The starting design is a 93-residue minibinder in which an N-terminal helix leads into a run of β-strands. Its target is an IS200/IS605 family transposase from an Acidobacteriota bacterium, possibly a single domain of that protein. At the outset it has no well-defined place on the target. All structures and binding effects here are computational predictions, with no experimental measurement behind them.

Target sequence: MPNTYFNLQFHLVFSTQGRHPWISDDWREAMWAYMGGICRNRGAIALAVGGIAEHAHMLVGFKPTHRLCDLIREIKGGSSEWVHTVQNAPWFDWQDGYAAFSVSASQVPAVRKYILNQETHHLTVSPRDELLQLIQRHGISLDARFIL

Starting binder: ERMLTYEELHQKFVEISERLKDDPDVNTALLGSDNEDPANVLIIFAFSNGIIAFLRPEGNKYKVTIYDTKTGEIRSELFKTFQEALDYAEEQR

Predicted structure:
């Protein structure tokens, strides 16, 4: 296993609206599992899901027949609805926008480890600084906000 | 010469990523997006030679900005089609 062959892996990053710390410790792992389920229902696979109270990271195995924008919309929309109805937090919302980094097969173990260690990592690094560091780690040294 | 939609830009990024996933000259390809508006889609290539290429819609054209991290040089070009812009960006690797 896996019995599915995925041509592409993407590291997805998105944040709560206003970067508010709304992803509670109490249900965070259940949210990650639910987001993985959304991927499976669409024929993709979540190789890792992690994050902290302010953001989520996913490493997703993806086929060229999938529409990336549709999958991201479904993950964000479905997880938001789950928080509203199951966790009774109707104020929860994801911030508009996201980043998707292509990940080679050789990078998968390192990126997976990074995603699964998010709480430890963020004891010393803000979520915003992390996004800039990810852009730089993938060989991009400019402030993405300046360009976007 | 119509501009690609938001969905078409994402699909192009997927196709590009599939082609480049094991290319040793490409450190990463990145798509940033906001509000499902094609004008807010940015595709970035980071090449192993230290060149970074930025590809984005601008008006009715596509702008490619080339940043050479070793020299600090920045230059931009405009292209009528996505494919012309993409070819120019990838020629930098």
């Amino acid at each position: 296993m896996p019995n599915t062959y995925f041509n592409l892996q993407f590291h997805l990053v998105f944040s709560t609206q206003g970067r508010h710390p709304w992803i509670s410790d109490d249900w965070r792992e259940a949210m990650w599992a639910y987001m993985g389920g959304i991927c499976r229902n669409r024929g993709a696979i979540a190789l890792a899901v992690g994050g902290i109270a302010e953001h989520a990271h996913m490493l997703v195995g993806f086929k060229p027949t999938h529409r990336l924008c549709d999958l991201i919309r479904e993950i964000k929309g479905g997880s938001s609805e789950w928080v509203h109805t199951v966790q009774n937090a109707p104020w929860f919302d994801w911030q508009d926008g996201y980043a998707a980094f292509s990940v080679s097969a050789s990078q998968v173990p390192a990126v997976r480890k990074y995603i699964l260690n998010q709480e430890t990592h963020h004891l010393t690094v803000s979520p915003r600084d992390e996004l800039l560091q990810l852009i730089q780690r993938h060989g991009i040294s400019l402030d993405a906000r300046f360009i976007l | 010469e119509r501009m690609l939609t938001y969905e078409e830009l994402h699909q192009k990024f997927v196709e590009i990523s599939e082609r480049l996933k094991d290319d040793p000259d490409v450190n990463t390809a990145l798509l940033g997006s906001d509000n499902e508006d094609p004008a807010n889609v940015l595709i970035i290539f980071a090449f192993s030679n230290g060149i970074i290429a930025f590809l984005r819609p601008e008006g009715n054209k596509y702008k490619v900005t080339i940043y050479d991290t070793k020299t600090g040089e920045i230059r931009s070009e405009l292209f009528k089609t996505f494919q012309e812009a993409l070819d120019y960006a990838e020629e930098q690797r």

Each step mutates the binder and compares the result with the baseline, the best design up to that point.

The first step is S33L, in the binder's first strand, where Ser33 has no assignable partner. The predicted verdict is that binding worsens. The variant also lacks a reliable placement, so no contact explains the loss, and the mutation is dropped.

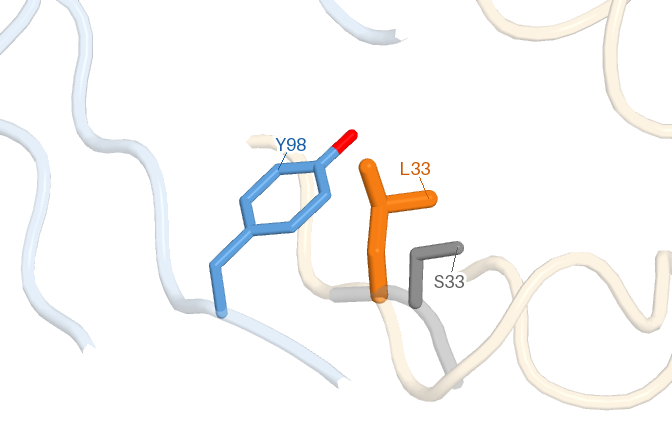
S33L near target Tyr98, with the old side chain in gray, the new one in orange and target residues in blue. These views use one predicted model apiece and draw its polar contacts as dashes; only those that persist from model to model count as bonds in the text.

I52N puts a polar amide in the third strand, replacing an isoleucine whose contacts are likewise unknown. Against the baseline, its predicted binding is judged worse. The complex stays undefined, though asparagine may simply suit a strand less well than β-branched isoleucine. Ile52 is kept.

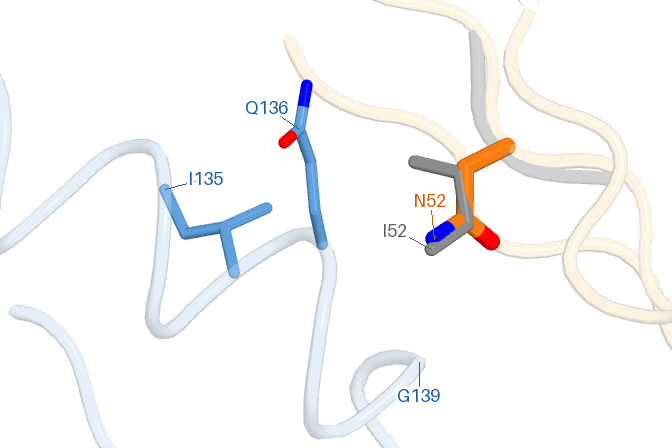
I52N near target Ile135, Gln136 and Gly139, with the old binder superimposed on the new pose.

G32Y/Y67Q adds an aromatic ring to the first strand and removes one from the fourth, at positions with no established partners. The pair brings a predicted gain in affinity and becomes the baseline. The binder now docks in a definite way. Tyr32 lies against target Ala99 and Leu131, while Gln67 hydrogen-bonds to the backbone of target Asp143 and touches that residue and Phe146. Replacing glycine plausibly steadies the strand and covers nonpolar surface, but the credit cannot be divided between the mutations.

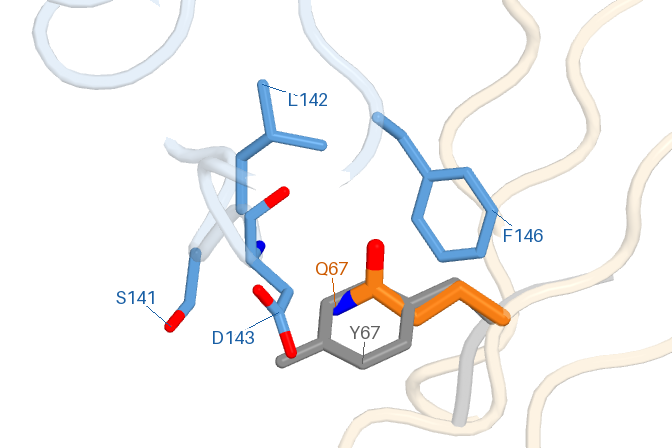
Y67Q beside target Ser141, Leu142, Asp143 and Phe146.

L30Y enlarges a first-strand leucine that nestles against target Phe101 and Ile135. Modelled binding worsens sharply, and the binder loses its defined position. This hydrophobic spot probably lacks room for a rigid ring, or a partner for its hydroxyl. Leu30 stays.

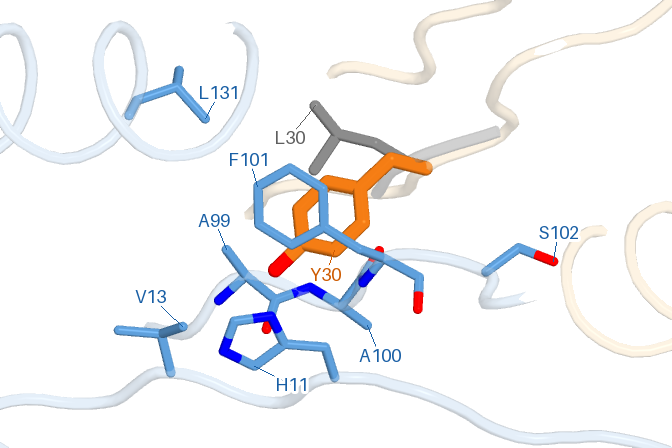
L30Y among target Val13, Phe101 and Leu131, with the variant superimposed on the earlier pose.

Q67H replaces the glutamine that reaches the backbone of target Asp143 and rests on Phe146. Predicted binding is judged far worse than the baseline's, and no dependable docking remains. Histidine can form hydrogen bonds, but its ring may not reproduce the reach of a flexible amide. The starting design, also unplaced, had a ring here too. Gln67 is retained.

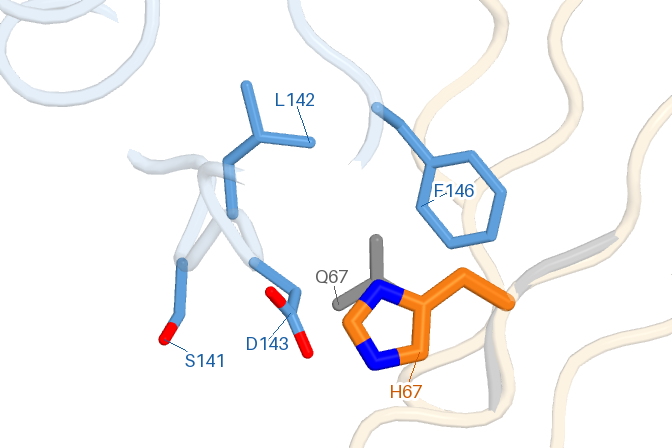
Q67H near target Asp143 and Phe146, overlaid on the earlier pose.

Q67H/I74Q combines that histidine with a change in the fifth strand, where Ile74 also touches target Phe146. The result is a large predicted loss in affinity, again without a settled complex. Since Q67H does as much alone, the step shows only that I74Q does not rescue it. Neither is adopted.

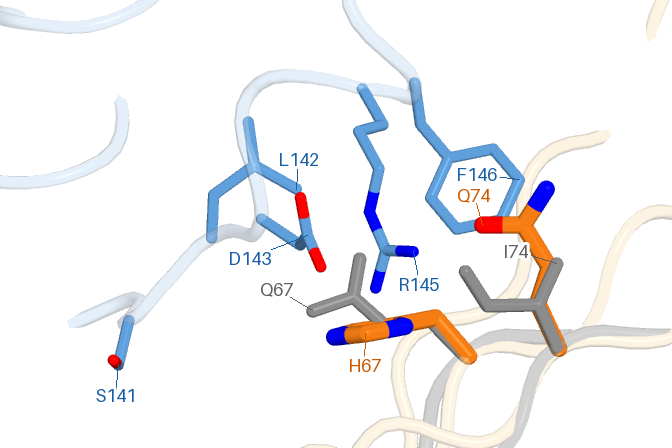
Q67H/I74Q near target Asp143, Arg145 and Phe146, overlaid on the earlier pose.

N35S shortens a loop residue that only grazes target Asp96 and Gly97. Computed binding holds steady. Serine is just as loosely engaged, and a few contacts rearrange around target residues 140 to 146. The position seems too peripheral for this swap to matter, and the baseline stands.

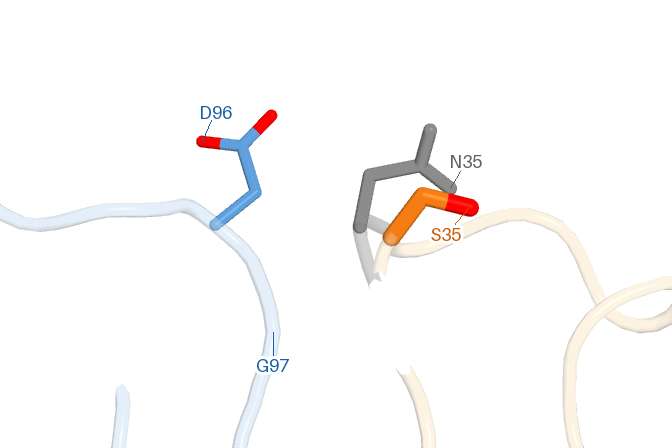
N35S beside target Asp96 and Gly97.

A29S adds a hydroxyl in the first strand, where Ala29 makes a backbone-to-backbone hydrogen bond with target Ser102. Its predicted binding is judged far worse, and the binder can no longer be placed reliably. Serine offers the same backbone groups, so the likely trouble is a polar side chain in a confined space. Ala29 remains.

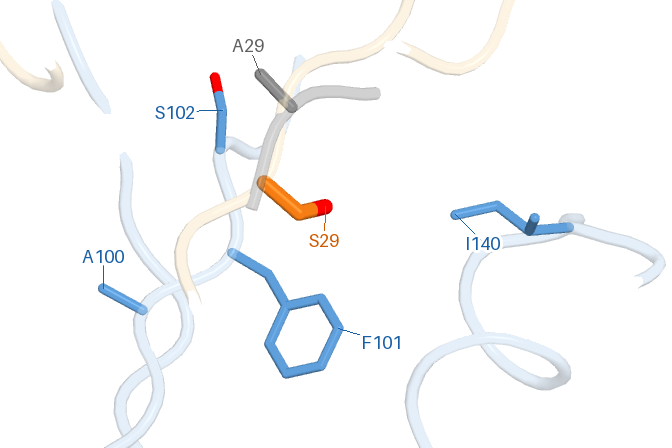
A29S near target Ala100, Phe101 and Ser102, overlaid on the earlier pose.

H10T alters the N-terminal helix, where His10 touches target Cys69 and Tyr98 and hydrogen-bonds to the latter. The variant gives a large predicted gain in affinity and is carried forward. Thr10 fits against target Leu68 and Cys69, while binder Tyr6 takes over the histidine's contacts, including the bond to Tyr98. The smaller residue appears to let the helix seat better, with a neighbor filling the vacated role.

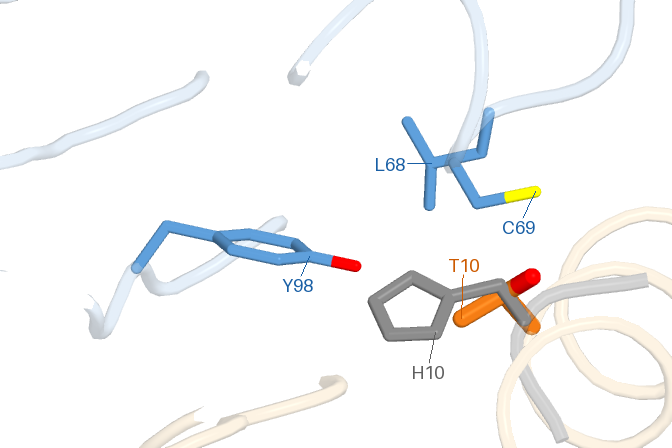
H10T with target Leu68, Cys69 and Tyr98.

V14I adds one carbon a helical turn further on, where Val14 meets target Phe10 and Leu68. Predicted binding worsens. Isoleucine keeps both partners and reaches target Phe62, and binder Ala29 gains a hydrogen bond to Ser102. However, binder Glu18 loses its bond to target Asn7, and Glu36 its packing against Arg73. The extra bulk may nudge an already well-fitted helix, so Val14 is kept.

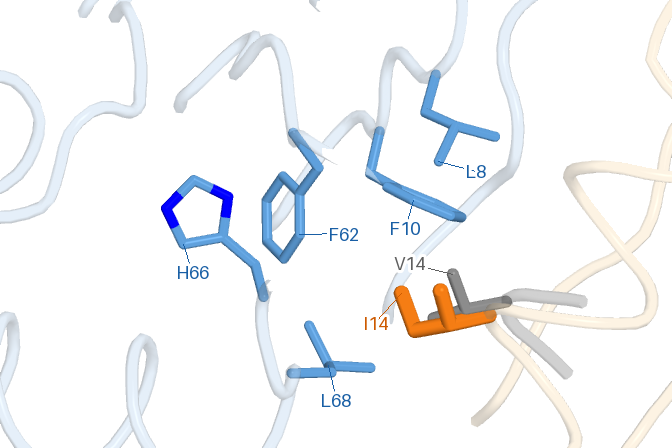
V14I among target Phe10, Phe62 and Leu68.

Q11E charges a helix residue that lightly brushes target His66, Arg67 and Leu68. Modelled binding is judged equivalent to the baseline's. Glu11 forms a salt bridge with target Arg67, but binder Glu18 parts from Asn7 and Tyr32 from Leu131. An ion pair at the rim may barely repay the cost of displacing water. The mutation is not taken up.

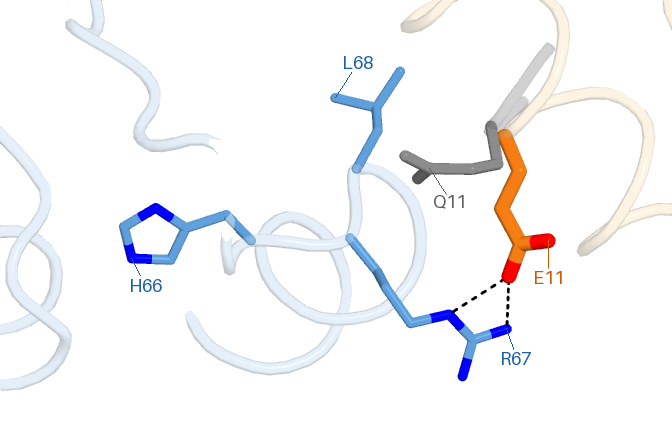
Q11E beside target His66, Arg67 and Leu68.

Y6I/S17V changes both ends of the helix's contact face. Tyr6 touches target Cys69 and bonds to Tyr98, and Ser17 lies against target Phe10. No real change in affinity is predicted. Ile6 hardly reaches Tyr98, but binder Thr10 picks up the hydrogen bond, and Val17 touches both Phe10 and Ser102 of the target. Other contacts shift, including loss of the salt bridge from binder Glu7 to target Arg73. Gains and losses may cancel, and the baseline is unchanged.

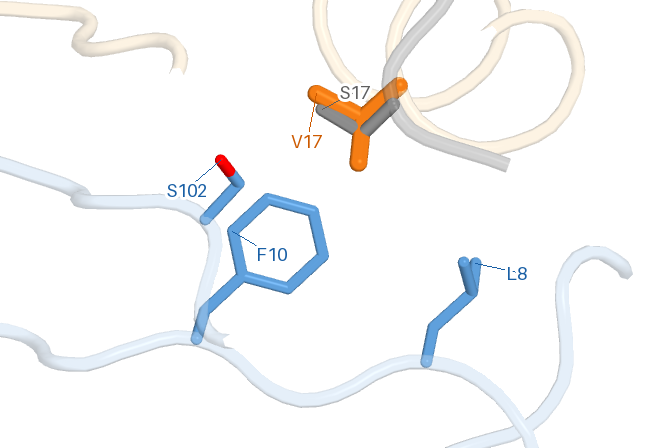
S17V with target Leu8, Phe10 and Ser102.

R56F places an aromatic ring in the third strand, where Arg56 just skims target Phe146. Computed binding worsens, and Arg56 stays. Phe56 finds no lasting partner, so it may merely leave hydrophobic surface exposed. The bond from binder Glu18 to target Asn7 disappears, but it also does so in neutral steps and explains little.

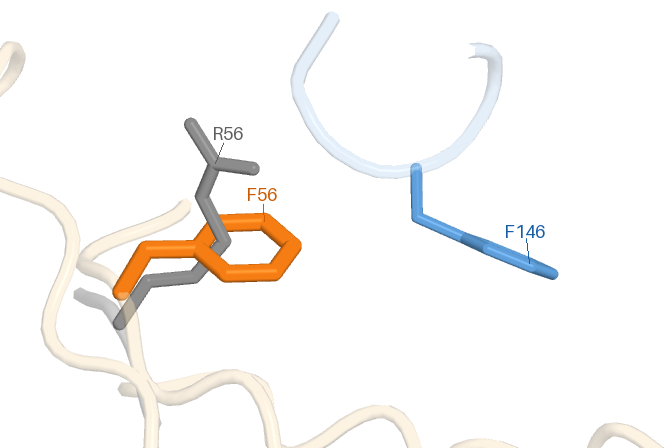
R56F near target Phe146.

L31Q/Y32F changes adjacent first-strand residues. Leu31 leans on target Tyr98 and pairs its backbone with Ala100, while Tyr32 in this baseline touches target Leu131 and Ile147. Predicted binding is judged far worse, and both mutations are discarded. Gln31 keeps the backbone bond but trades packing against Tyr98 for a hydrogen bond, and Phe32 contacts Ala99 and Leu131. Lost hydrophobic cover at 31 is a plausible cause, although the missing hydroxyl at 32 cannot be excluded.

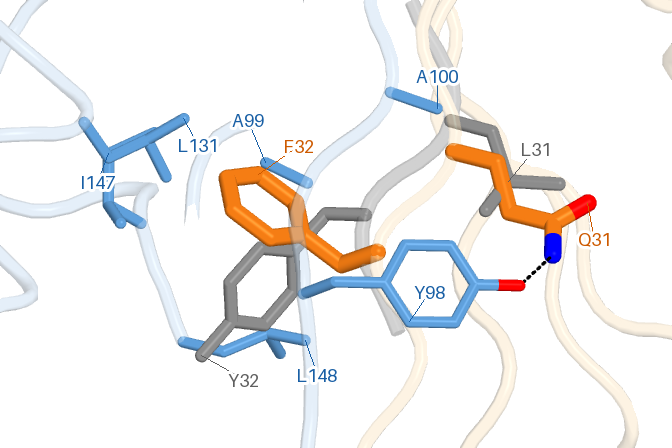
L31Q/Y32F with target Tyr98, Ala99, Ala100, Leu131 and Ile147.

L31F gives the same leucine, with its contacts to target Tyr98 and Ala100, an aromatic replacement. The prediction is for essentially unchanged affinity. Phe31 preserves both interactions, though nearby ones lapse, including the backbone bond from binder Asp34 to target Gly97. The position seems to accept another hydrophobic side chain without profiting from its size. Leu31 is retained.

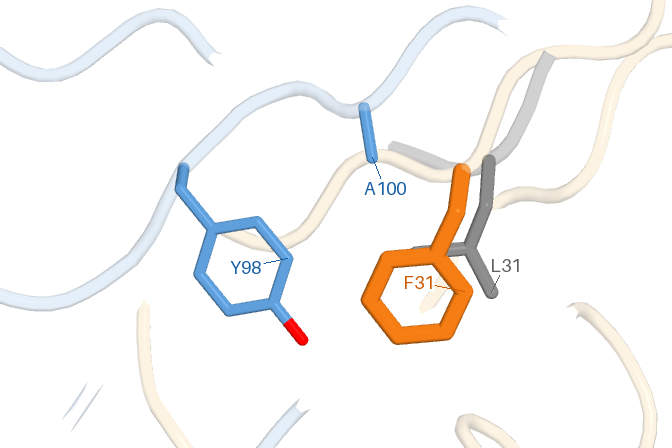
L31F with target Tyr98 and Ala100.

S33T adds a methyl group to the serine that now pairs its backbone with target Tyr98 and lies against that residue. Predicted binding improves, and this becomes the baseline. Threonine makes the same contacts, and binder Glu36 loses some packing against target Arg73, so the contacts do not explain the gain. A small β-branched residue probably favors the extended shape needed for strand pairing. Leucine, tried before the binder had a defined position, is larger and lacks both that branch and the hydroxyl.

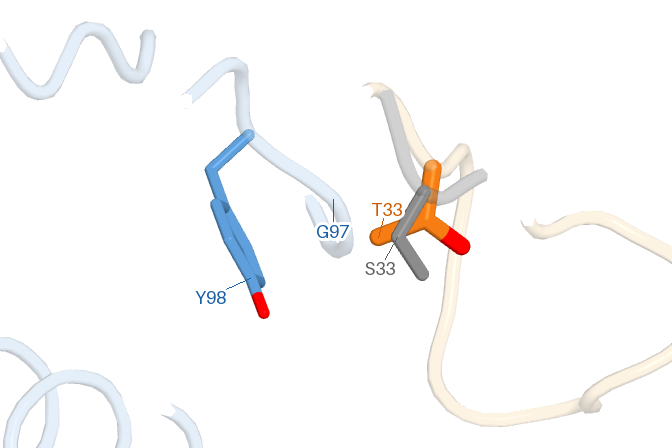
S33T beside target Gly97 and Tyr98.

S17I/T28S enlarges helix residue Ser17, which touches target Phe10, and trims first-strand Thr28, which touches target His138 and Ile140. Modelled binding is judged far worse, with no trustworthy placement left. Crowding at 17 or lost packing at 28 could be responsible, and this step alone cannot distinguish them. The pair is rejected.

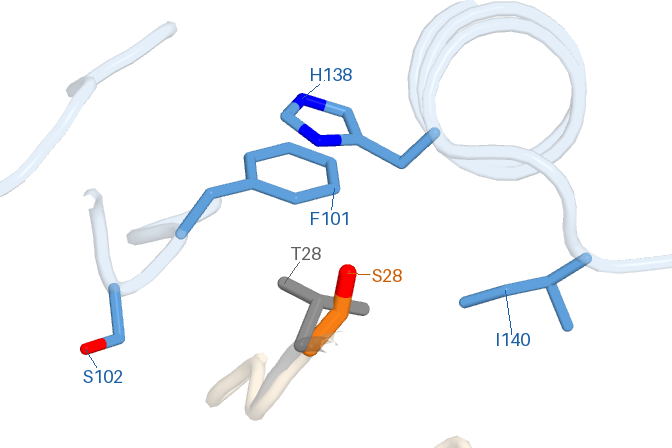
T28S near target Ser102, His138 and Ile140, overlaid on the earlier pose.

T28S alone removes the methyl group from that threonine beside target His138 and Ile140. Affinity is predicted to stay about the same, so Thr28 remains. Ser28 still touches Ile140 and now hydrogen-bonds to the backbone of His138. This points to S17I, alone or in combination, as the cause of the preceding loss. Valine was tolerated at 17 alongside Y6I, so isoleucine may just exceed the available space.

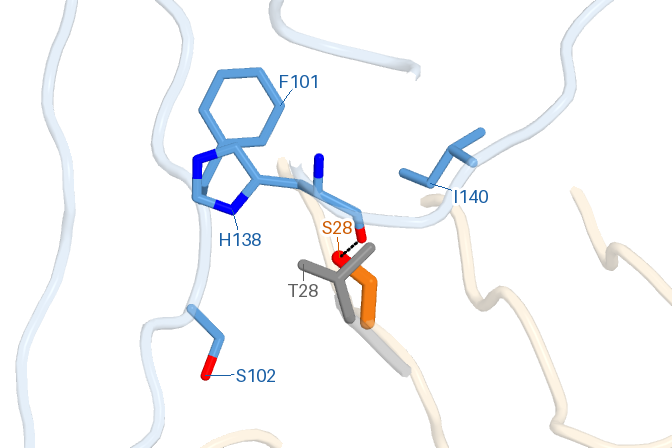
T28S with target Ser102, His138 and Ile140.

The best design overall carries H10T, G32Y, S33T and Y67Q. It has a well-defined modelled interface and is predicted to bind far better than the start.

Final binder: ERMLTYEELTQKFVEISERLKDDPDVNTALLYTDNEDPANVLIIFAFSNGIIAFLRPEGNKYKVTIQDTKTGEIRSELFKTFQEALDYAEEQR

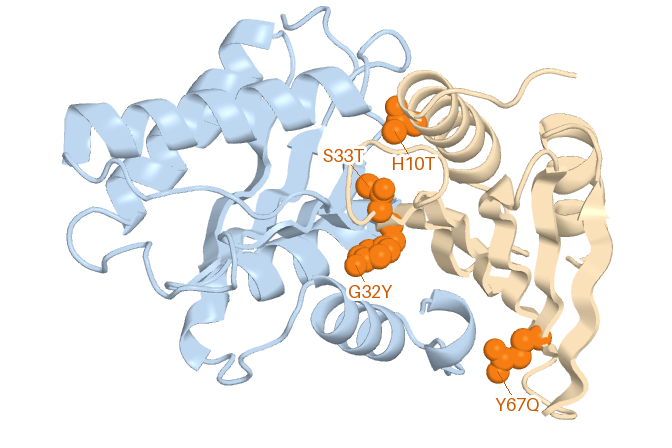
The final complex, with the target in pale blue, the binder in pale orange and side chains that differ from the start as orange spheres.

The predictions favor a binder that pairs a strand with target residues 97 to 102, using the backbone of binder positions 29, 31, 33 and 34. Along this stretch they favor alanine at 29, leucine at 30 against target Phe101 and Ile135, leucine or phenylalanine at 31 against Tyr98, and threonine at 33. Tyrosine at 32 covers target Ala99 and Leu131, though it was never tested alone. Position 28 accepts threonine or serine.

On the helix, the preference is for compact side chains facing target Phe10, Leu68 and Cys69: threonine at 10, valine at 14 and a small residue at 17. Binder Tyr6 bonds to target Tyr98, and Glu7 and Glu36 form salt bridges with Arg73, although Tyr6 and the Glu7 bridge appear dispensable. On the other flank, binder Ala46, Ile52, Phe54, Thr65 and Ile74 cover the largely hydrophobic patch of target Ile140, Leu142 and Phe146. Glutamine is favored over histidine at nearby position 67, even though it shows no steady contact in the final model.

The predictions disfavor extra bulk at binder positions 14, 30 and probably 17, polar replacements at 29, 52 and possibly 31, and an aromatic ring without a partner at 56. In these models, a close fit along the paired strand and the helix counts for more than an added contact at the rim.